# Refining a minibinder against a HicB-like antitoxin

The target was a HicB-like antitoxin domain-containing protein from Methylobacteriaceae.

Target sequence: MTAYIGILEKEPGTLWGIWFPDLPGCIAAAGTADETISQAGEALAQWFSLMREDGETPPPPRTIEQLRGDADFAEALAAGHMAIVIRPPVDELDLDDGQLRAVDEAAERRGLSRRGVVRAFVLSQISG

Starting binder sequence: SKKDNYISGRVKVKNKKGKEKEVPVAIYDPDPEDFKLEAKDGKLIIKPSIKLSPKQIERLKKFLQDAIKELDQ

This is the structural model for those sequences.
């Protein structure tokens, strides 16, 4: 899964926030910077799941060098906000939401975690 | 839980001519009360029960308004 540049910001009297110059519909806000960064990764994963379900190609991520020419990015840096590389927390198998729900149902039936049922299946096929 | 901290889905936007499209939105908010994000008849309505900053709300409004303007073309 592709990483995008997020802008970490804090205004007086508000939560910490992350927005993505390349993904205007993807947003995180939380009580600490660390939590906001973590949840921005999850928000990005949810956004990718929507794109994958529709068969759409995500916009290419711009690098910090490319974003330096963007007025909104330049304004954010001038305000003292931070540009951070955000990577979604990915399932190594890169499954879509429907596939993940099916795996989660199988895991529940067996009393296993998602990773546990995937591991058990892979091992059964290799051992067999 | 029954109240997820994520608002993830497709928001339907509609212009005055009745043309529609759906745009993806994925938002984490640690206390997402009765949040509603609606765009109809060329108007954008954001219910103010989310704890996003005024700047983030402004960016979200602009994103949805731009999507509506794309329908006019």
């Amino acid at each position: 899964m592709t990483a995008y540049i997020g802008i970490l910001e804090k205004e007086p009297g508000t939560l910490w926030g992350i927005w993505f110059p390349d993904l205007p519909g993807c947003i995180a806000a939380a009580g600490t910077a660390d939590e906001t960064i973590s949840q921005a990764g999850e928000a990005l994963a949810q956004w990718f799941s929507l794109m994958r379900e529709d068969g759409e190609t995500p916009p290419p991520p711009r690098t910090i060098e490319q974003l330096r020419g963007d007025a909104d990015f330049a304004e954010a840096l001038a305000a003292g906000h931070m540009a951070i590389v955000i990577r979604p927390p990915v399932d190594e198998l890169d499954l879509d939401d429907g596939q993940l729900r099916a795996v989660d149902e199988a895991a529940e039936r067996r009393g296993l975690s998602r990773r546990g049922v995937v591991r058990a299946f892979v091992l059964s096929q290799i051992s067999g | 839980s029954k109240k997820d901290n994520y608002i993830s889905g497709r928001v339907k936007v509609k212009n005055k001519k009745g043309k529609e499209k759906e745009v993806p939105v994925a938002i984490y908010d640690p206390d997402p009360e009765d949040f509603k994000l609606e765009a109809k008849d060329g108007k954008l309505i954001i219910k103010p029960s989310i704890k996003l900053s005024p700047k983030q709300i402004e960016r979200l409004k602009k994103f949805l308004q731009d999507a509506i303007k794309e329908l006019d073309q």

All structures and binding outcomes here were predicted by modelling, and none was measured.

## The paired strand and its flanks

The first mutant changed the binder's A to V at position 26 and F to Y at position 63. In the prediction, this seemed to help. Position 26 kept its backbone hydrogen bonds to target G25 and I27, while valine reached A43 as well as Q46 and W47 on the target helix. Tyrosine lay against target P24 and G25, as phenylalanine had. Fuller packing by valine was a plausible cause, though neither mutation was tested alone. This mutant became the template, the design on which further mutations were made.

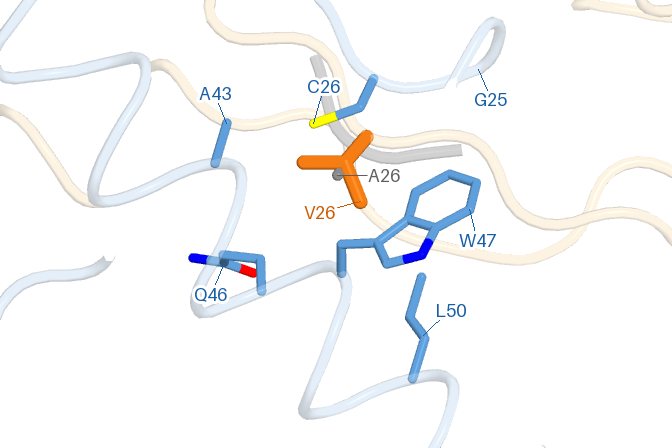
A to V at position 26, with the old side chain gray, the new one orange and target residues, including A43, Q46 and W47, blue. In every panel, a dashed line is a polar contact in that particular model; the text goes by what most predictions agree on, which may be fewer bonds.

With R to V at position 10 and R to M at position 59, predicted binding worsened. Valine gave up salt bridges to target D54 and E56, while methionine stayed against target W19 but lost the bridge to E9. The missing charge pairs may have contributed, and the template was kept.

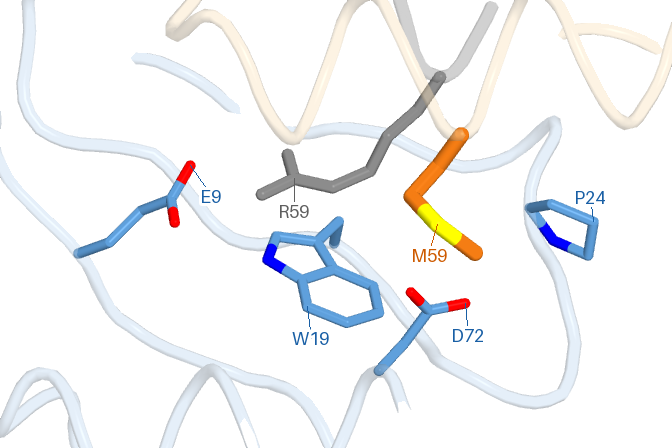
R to M at position 59, with target E9 and W19.

With R to V at position 10, Y to Q at position 28 and Q to I at position 56, the modelled binder held the target about as firmly. Position 10 again lost its salt bridges, but glutamine reached target E42 and A43, and isoleucine met target G17 and W19. Gains may have offset losses, and the template stood.

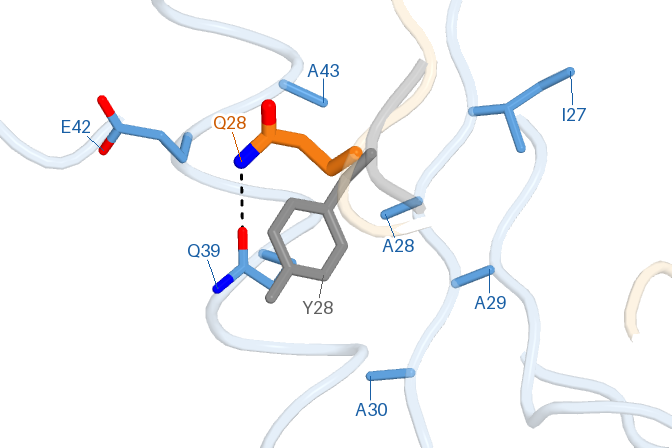
Y to Q at position 28, with target Q39, E42 and A43.

The next mutant combined Y to Q at position 6, K to V at position 14, Y to V at position 28 and D to A at position 29. This seemed to help in the model. Both tyrosines had touched target Q39. Now binder Q6 rested against target Q46, binder V28 kept the strand pairing and met target Q39 and A43, and binder N5 gained a hydrogen bond to target Q39. Positions 14 and 29 made little or no contact. Smaller side chains perhaps fitted better against the target helix, and the whole set entered the template.

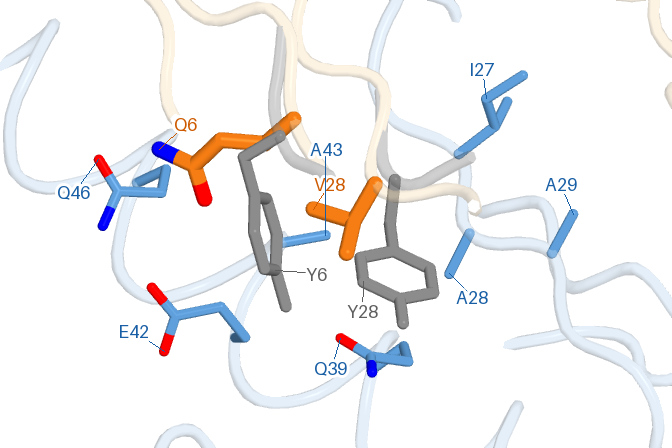
Y to V at position 28 and Y to Q at position 6, with target Q39, A43 and Q46.

After R to A at position 10, I to K at position 27, L to F at position 52 and Q to V at position 56, computed binding worsened. Alanine lost the bridges to target D54 and E56, and valine lost a hydrogen bond to the backbone of target A28. Lysine took up backbone bonds normally made by position 28, suggesting that the strand had slipped. The mutant was discarded.

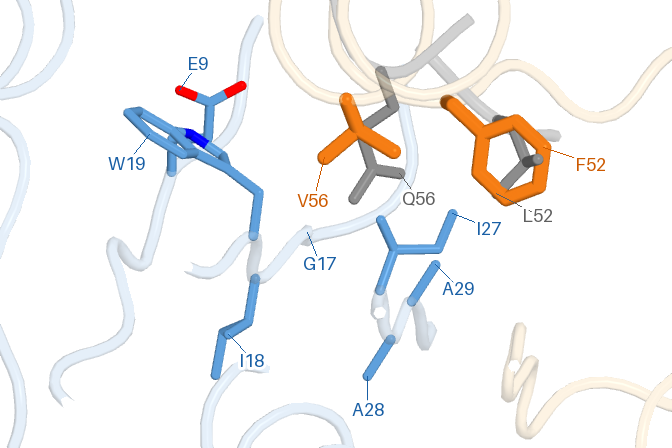
Q to V at position 56 and L to F at position 52, with target W19, I27 and A29.

With I to Y at position 27 and V to M at position 28, the binder was predicted to hold less firmly. Tyrosine still touched target I27, and methionine added target E42 to valine's contacts, so no lost contact explained the result. The template kept its beta-branched pair, a side-chain shape that generally suits strands.

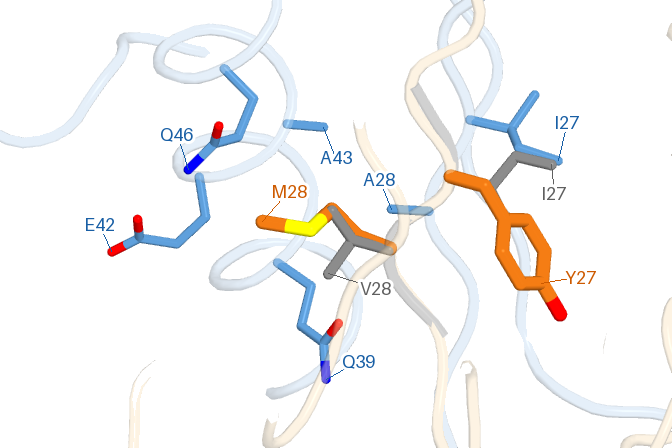
V to M at position 28 and I to Y at position 27, with target I27, Q39 and E42.

## The binder helix and nearby loops

Changing V to A at position 28, S to D at position 53 and R to A at position 59 seemed to hurt predicted binding. Position 28 no longer reached target A43, and position 59 lost target E9 and W19. Aspartate also brought a negative charge close to target E9 and E11, where repulsion was likely. None of these mutations was kept.

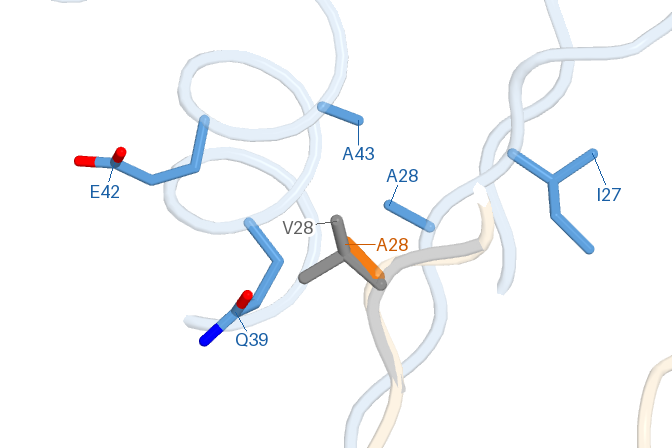
V to A at position 28, with target A28, Q39 and A43.

Modelled binding with A to F at position 29 and Q to K at position 56 worsened. Phenylalanine made fuller contact with target A29. Lysine traded the hydrogen bond to target A28 for a salt bridge to target E9, but binder R59 lost its own bridge there, suggesting competition for one partner. The template was unchanged.

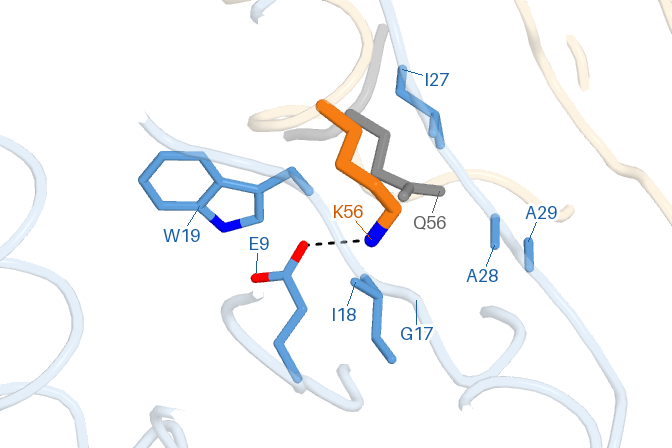
Q to K at position 56, with target E9, I27 and A28.

With R to G at position 59 and L to I at position 60, the binder was expected to hold about as firmly. Glycine lost target E9 and W19, but binder S53 and K55, respectively, picked them up, and isoleucine added target G25. The arginine thus appeared dispensable in this setting, although the template retained it and L60.

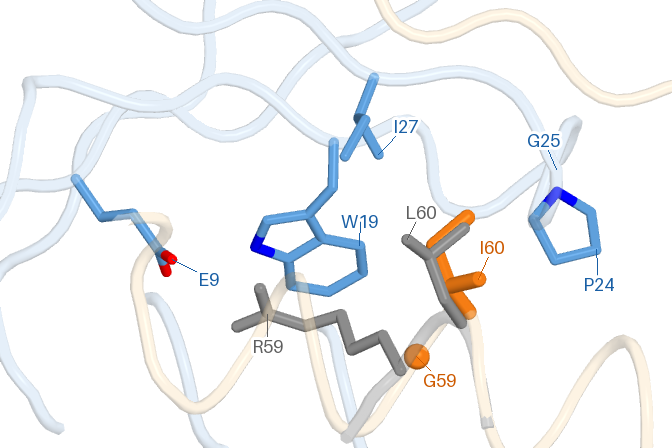
L to I at position 60 and R to G at position 59, with target E9, W19 and G25.

The mutations I to L at position 7 and P to V at position 32 seemed to help in the prediction. Neither site touched the target consistently, before or after. Elsewhere, binder Q6 gained a hydrogen bond to target E42, and binder A29 settled against target A29. The effect was presumably indirect, and both mutations were carried forward.

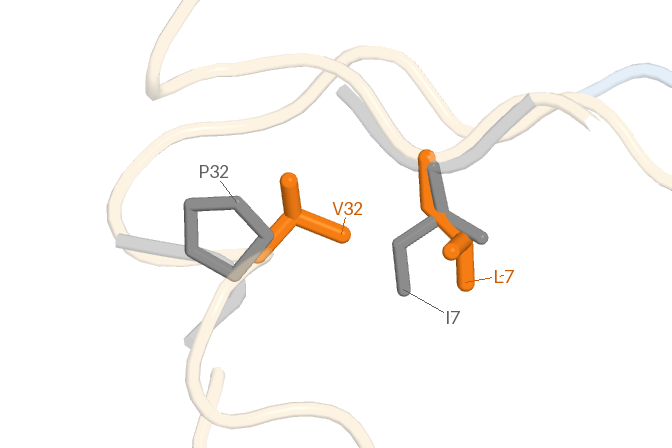
I to L at position 7 and P to V at position 32, with no target residue near enough to draw.

Predicted binding with S to A at position 8 and Q to N at position 56 held about level. Alanine leaned against target Q46, which serine had only grazed. The shorter asparagine touched target I27 but lost the hydrogen bond to target A28. The template stayed as it was.

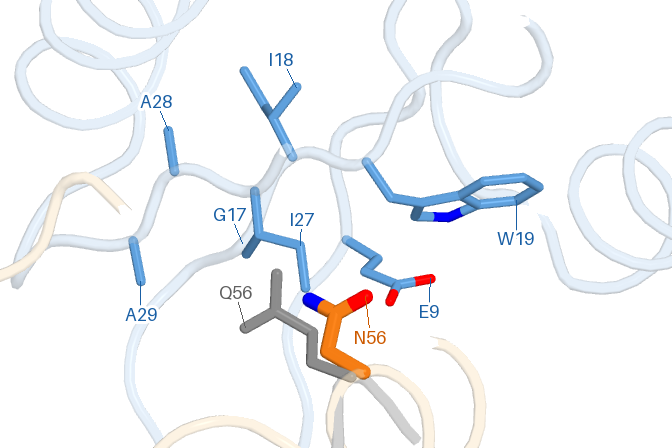
Q to N at position 56, with target I27 and A28.

With Q to Y at position 56 and R to E at position 59, the modelled binder held less firmly. Tyrosine exchanged the bond to target A28 for hydrogen bonds to the target backbone at E9, G17 and I18. Glutamate, however, lost the bridge to target E9 and sat near target D72. Repulsion may have outweighed the new bonds, and the mutant was dropped.

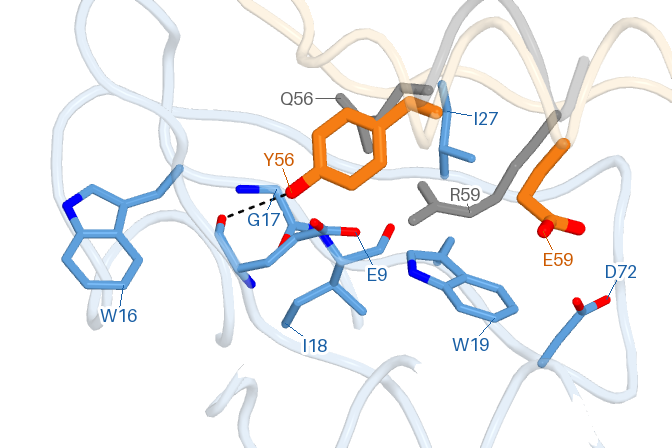
Q to Y at position 56 and R to E at position 59, with target E9, W19 and D72.

## The sheet and its periphery

Changing S to A at position 8, F to M at position 35 and I to P at position 50 seemed to help computed binding. Position 8 still only brushed target Q46 and L50, and the other sites made no lasting contact, though binder Q56 regained target I27. The contacts did not clearly explain the gain. This mutant became the template.

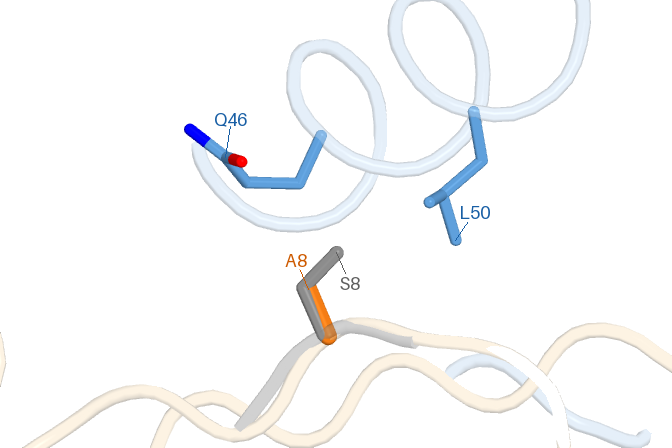
S to A at position 8, with target Q46 and L50.

With Q to Y at position 6, V to S at position 26 and M to F at position 35, predicted binding worsened. Tyrosine lost the hydrogen bond to target E42, and position 35 remained out of contact. Serine bonded to the backbone of target A43 but gave up packing against target C26, A43 and Q46, so a polar group may have suited this largely nonpolar site poorly. The template was retained.

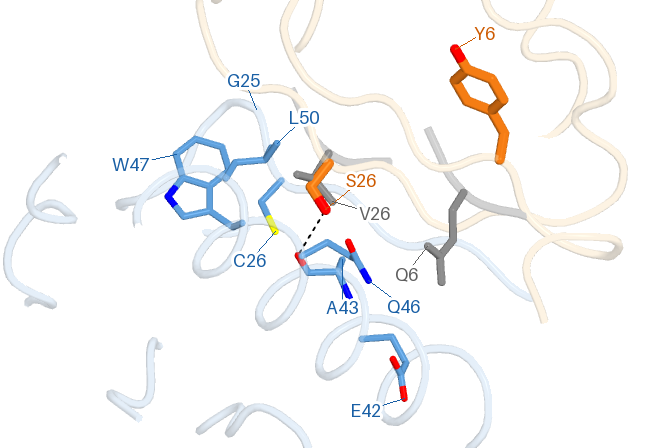
V to S at position 26 and Q to Y at position 6, with target C26, E42, A43 and W47.

With L to I at position 37 and Q to N at position 56, the binder was predicted to hold about as firmly. Position 37 stayed off the interface. Asparagine kept target I27 and again lost the bond to target A28, suggesting that this bond was not essential. Neither mutation was adopted.

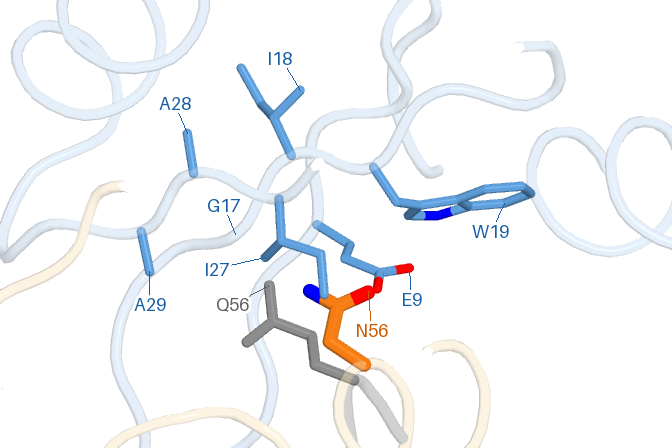
Q to N at position 56, with target W19, I27 and A28.

The pair Q to Y at position 6 and P to S at position 30 seemed to hurt in the model. Tyrosine again forfeited the bond to target E42. Serine gained a backbone bond to target A29 and touched target A30, but lost proline's nonpolar contact with target L15. Either loss could have mattered, and the template stood.

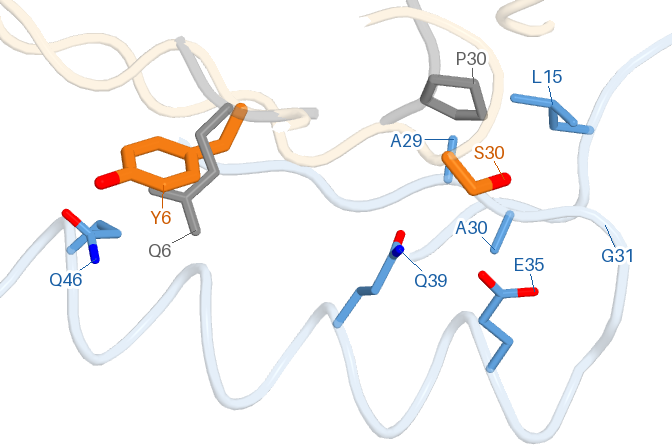
P to S at position 30 and Q to Y at position 6, with target L15, A29 and Q46.

Computed binding with V to A at position 25 and A to T at position 29 worsened. Position 25 only skimmed the target in either form, and threonine sat more loosely against target A29 than alanine had. These small shifts left the cause unclear, and the mutant was set aside.

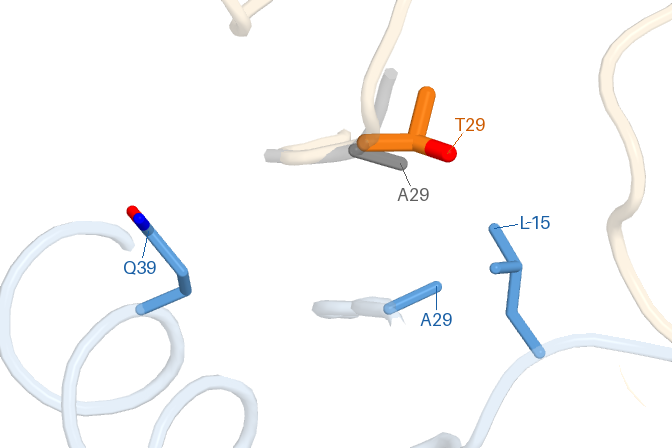
A to T at position 29, with target L15, A29 and Q39.

With D to K at position 4 and L to V at position 44, the modelled binder held the target more firmly. Neither site made a persistent contact before or after, so the interface offered no explanation. Both mutations were kept.

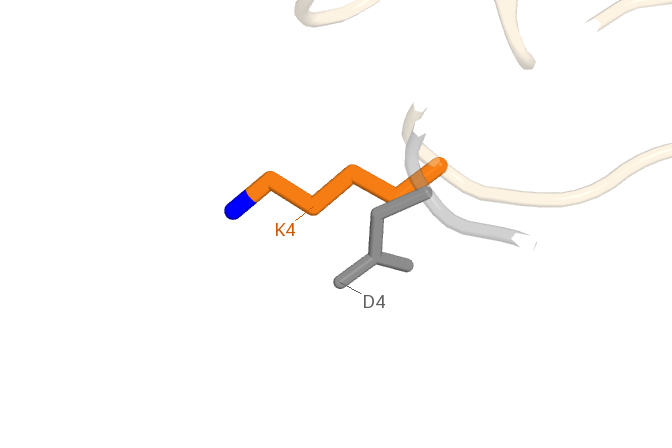
D to K at position 4, with no target residue near enough to draw.

## The interface as a whole

That last mutant was the best design. Its predicted binding was far better than that of the starting binder, and its interface was modelled with confidence.

Final binder sequence: SKKKNQLAGRVKVVNKKGKEKEVPVVIVAPDVEDMKLEAKDGKVIIKPSPKLSPKQIERLKKYLQDAIKELDQ

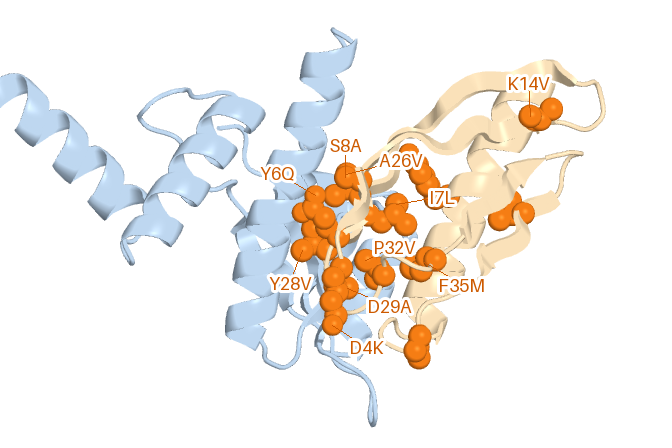
The final complex, with the target pale blue, the binder pale orange and side chains that differ from the start as orange spheres.

The predictions favored a binder strand paired through positions 26 and 28 with the backbone of target G25, I27 and A29. Compact, nonpolar valines at both positions fitted against the target helix, with the isoleucine between them against target I27. At either end, binder P24 met target W47 and M51, and binder P30 met target L15.

Around this core, the favored design placed glutamine at position 6 beside target Q46, glutamine at position 56 beside target I27 (asparagine was tolerated), and an aromatic ring at position 63 over target P24 and G25. Binder R10 paired with target D54 and E56, and binder R59 with target E9, although each arginine was absent from one mutant that held level. Some gains came from sites with no direct contact.

Because mutations always came in groups, the features to avoid remained inferences. The predictions leaned against tyrosine at position 6, serine at 26 or 30, lysine or tyrosine at 27 or 56, alanine or methionine at 28, and acidic side chains at 53 or 59, where the target was already negatively charged.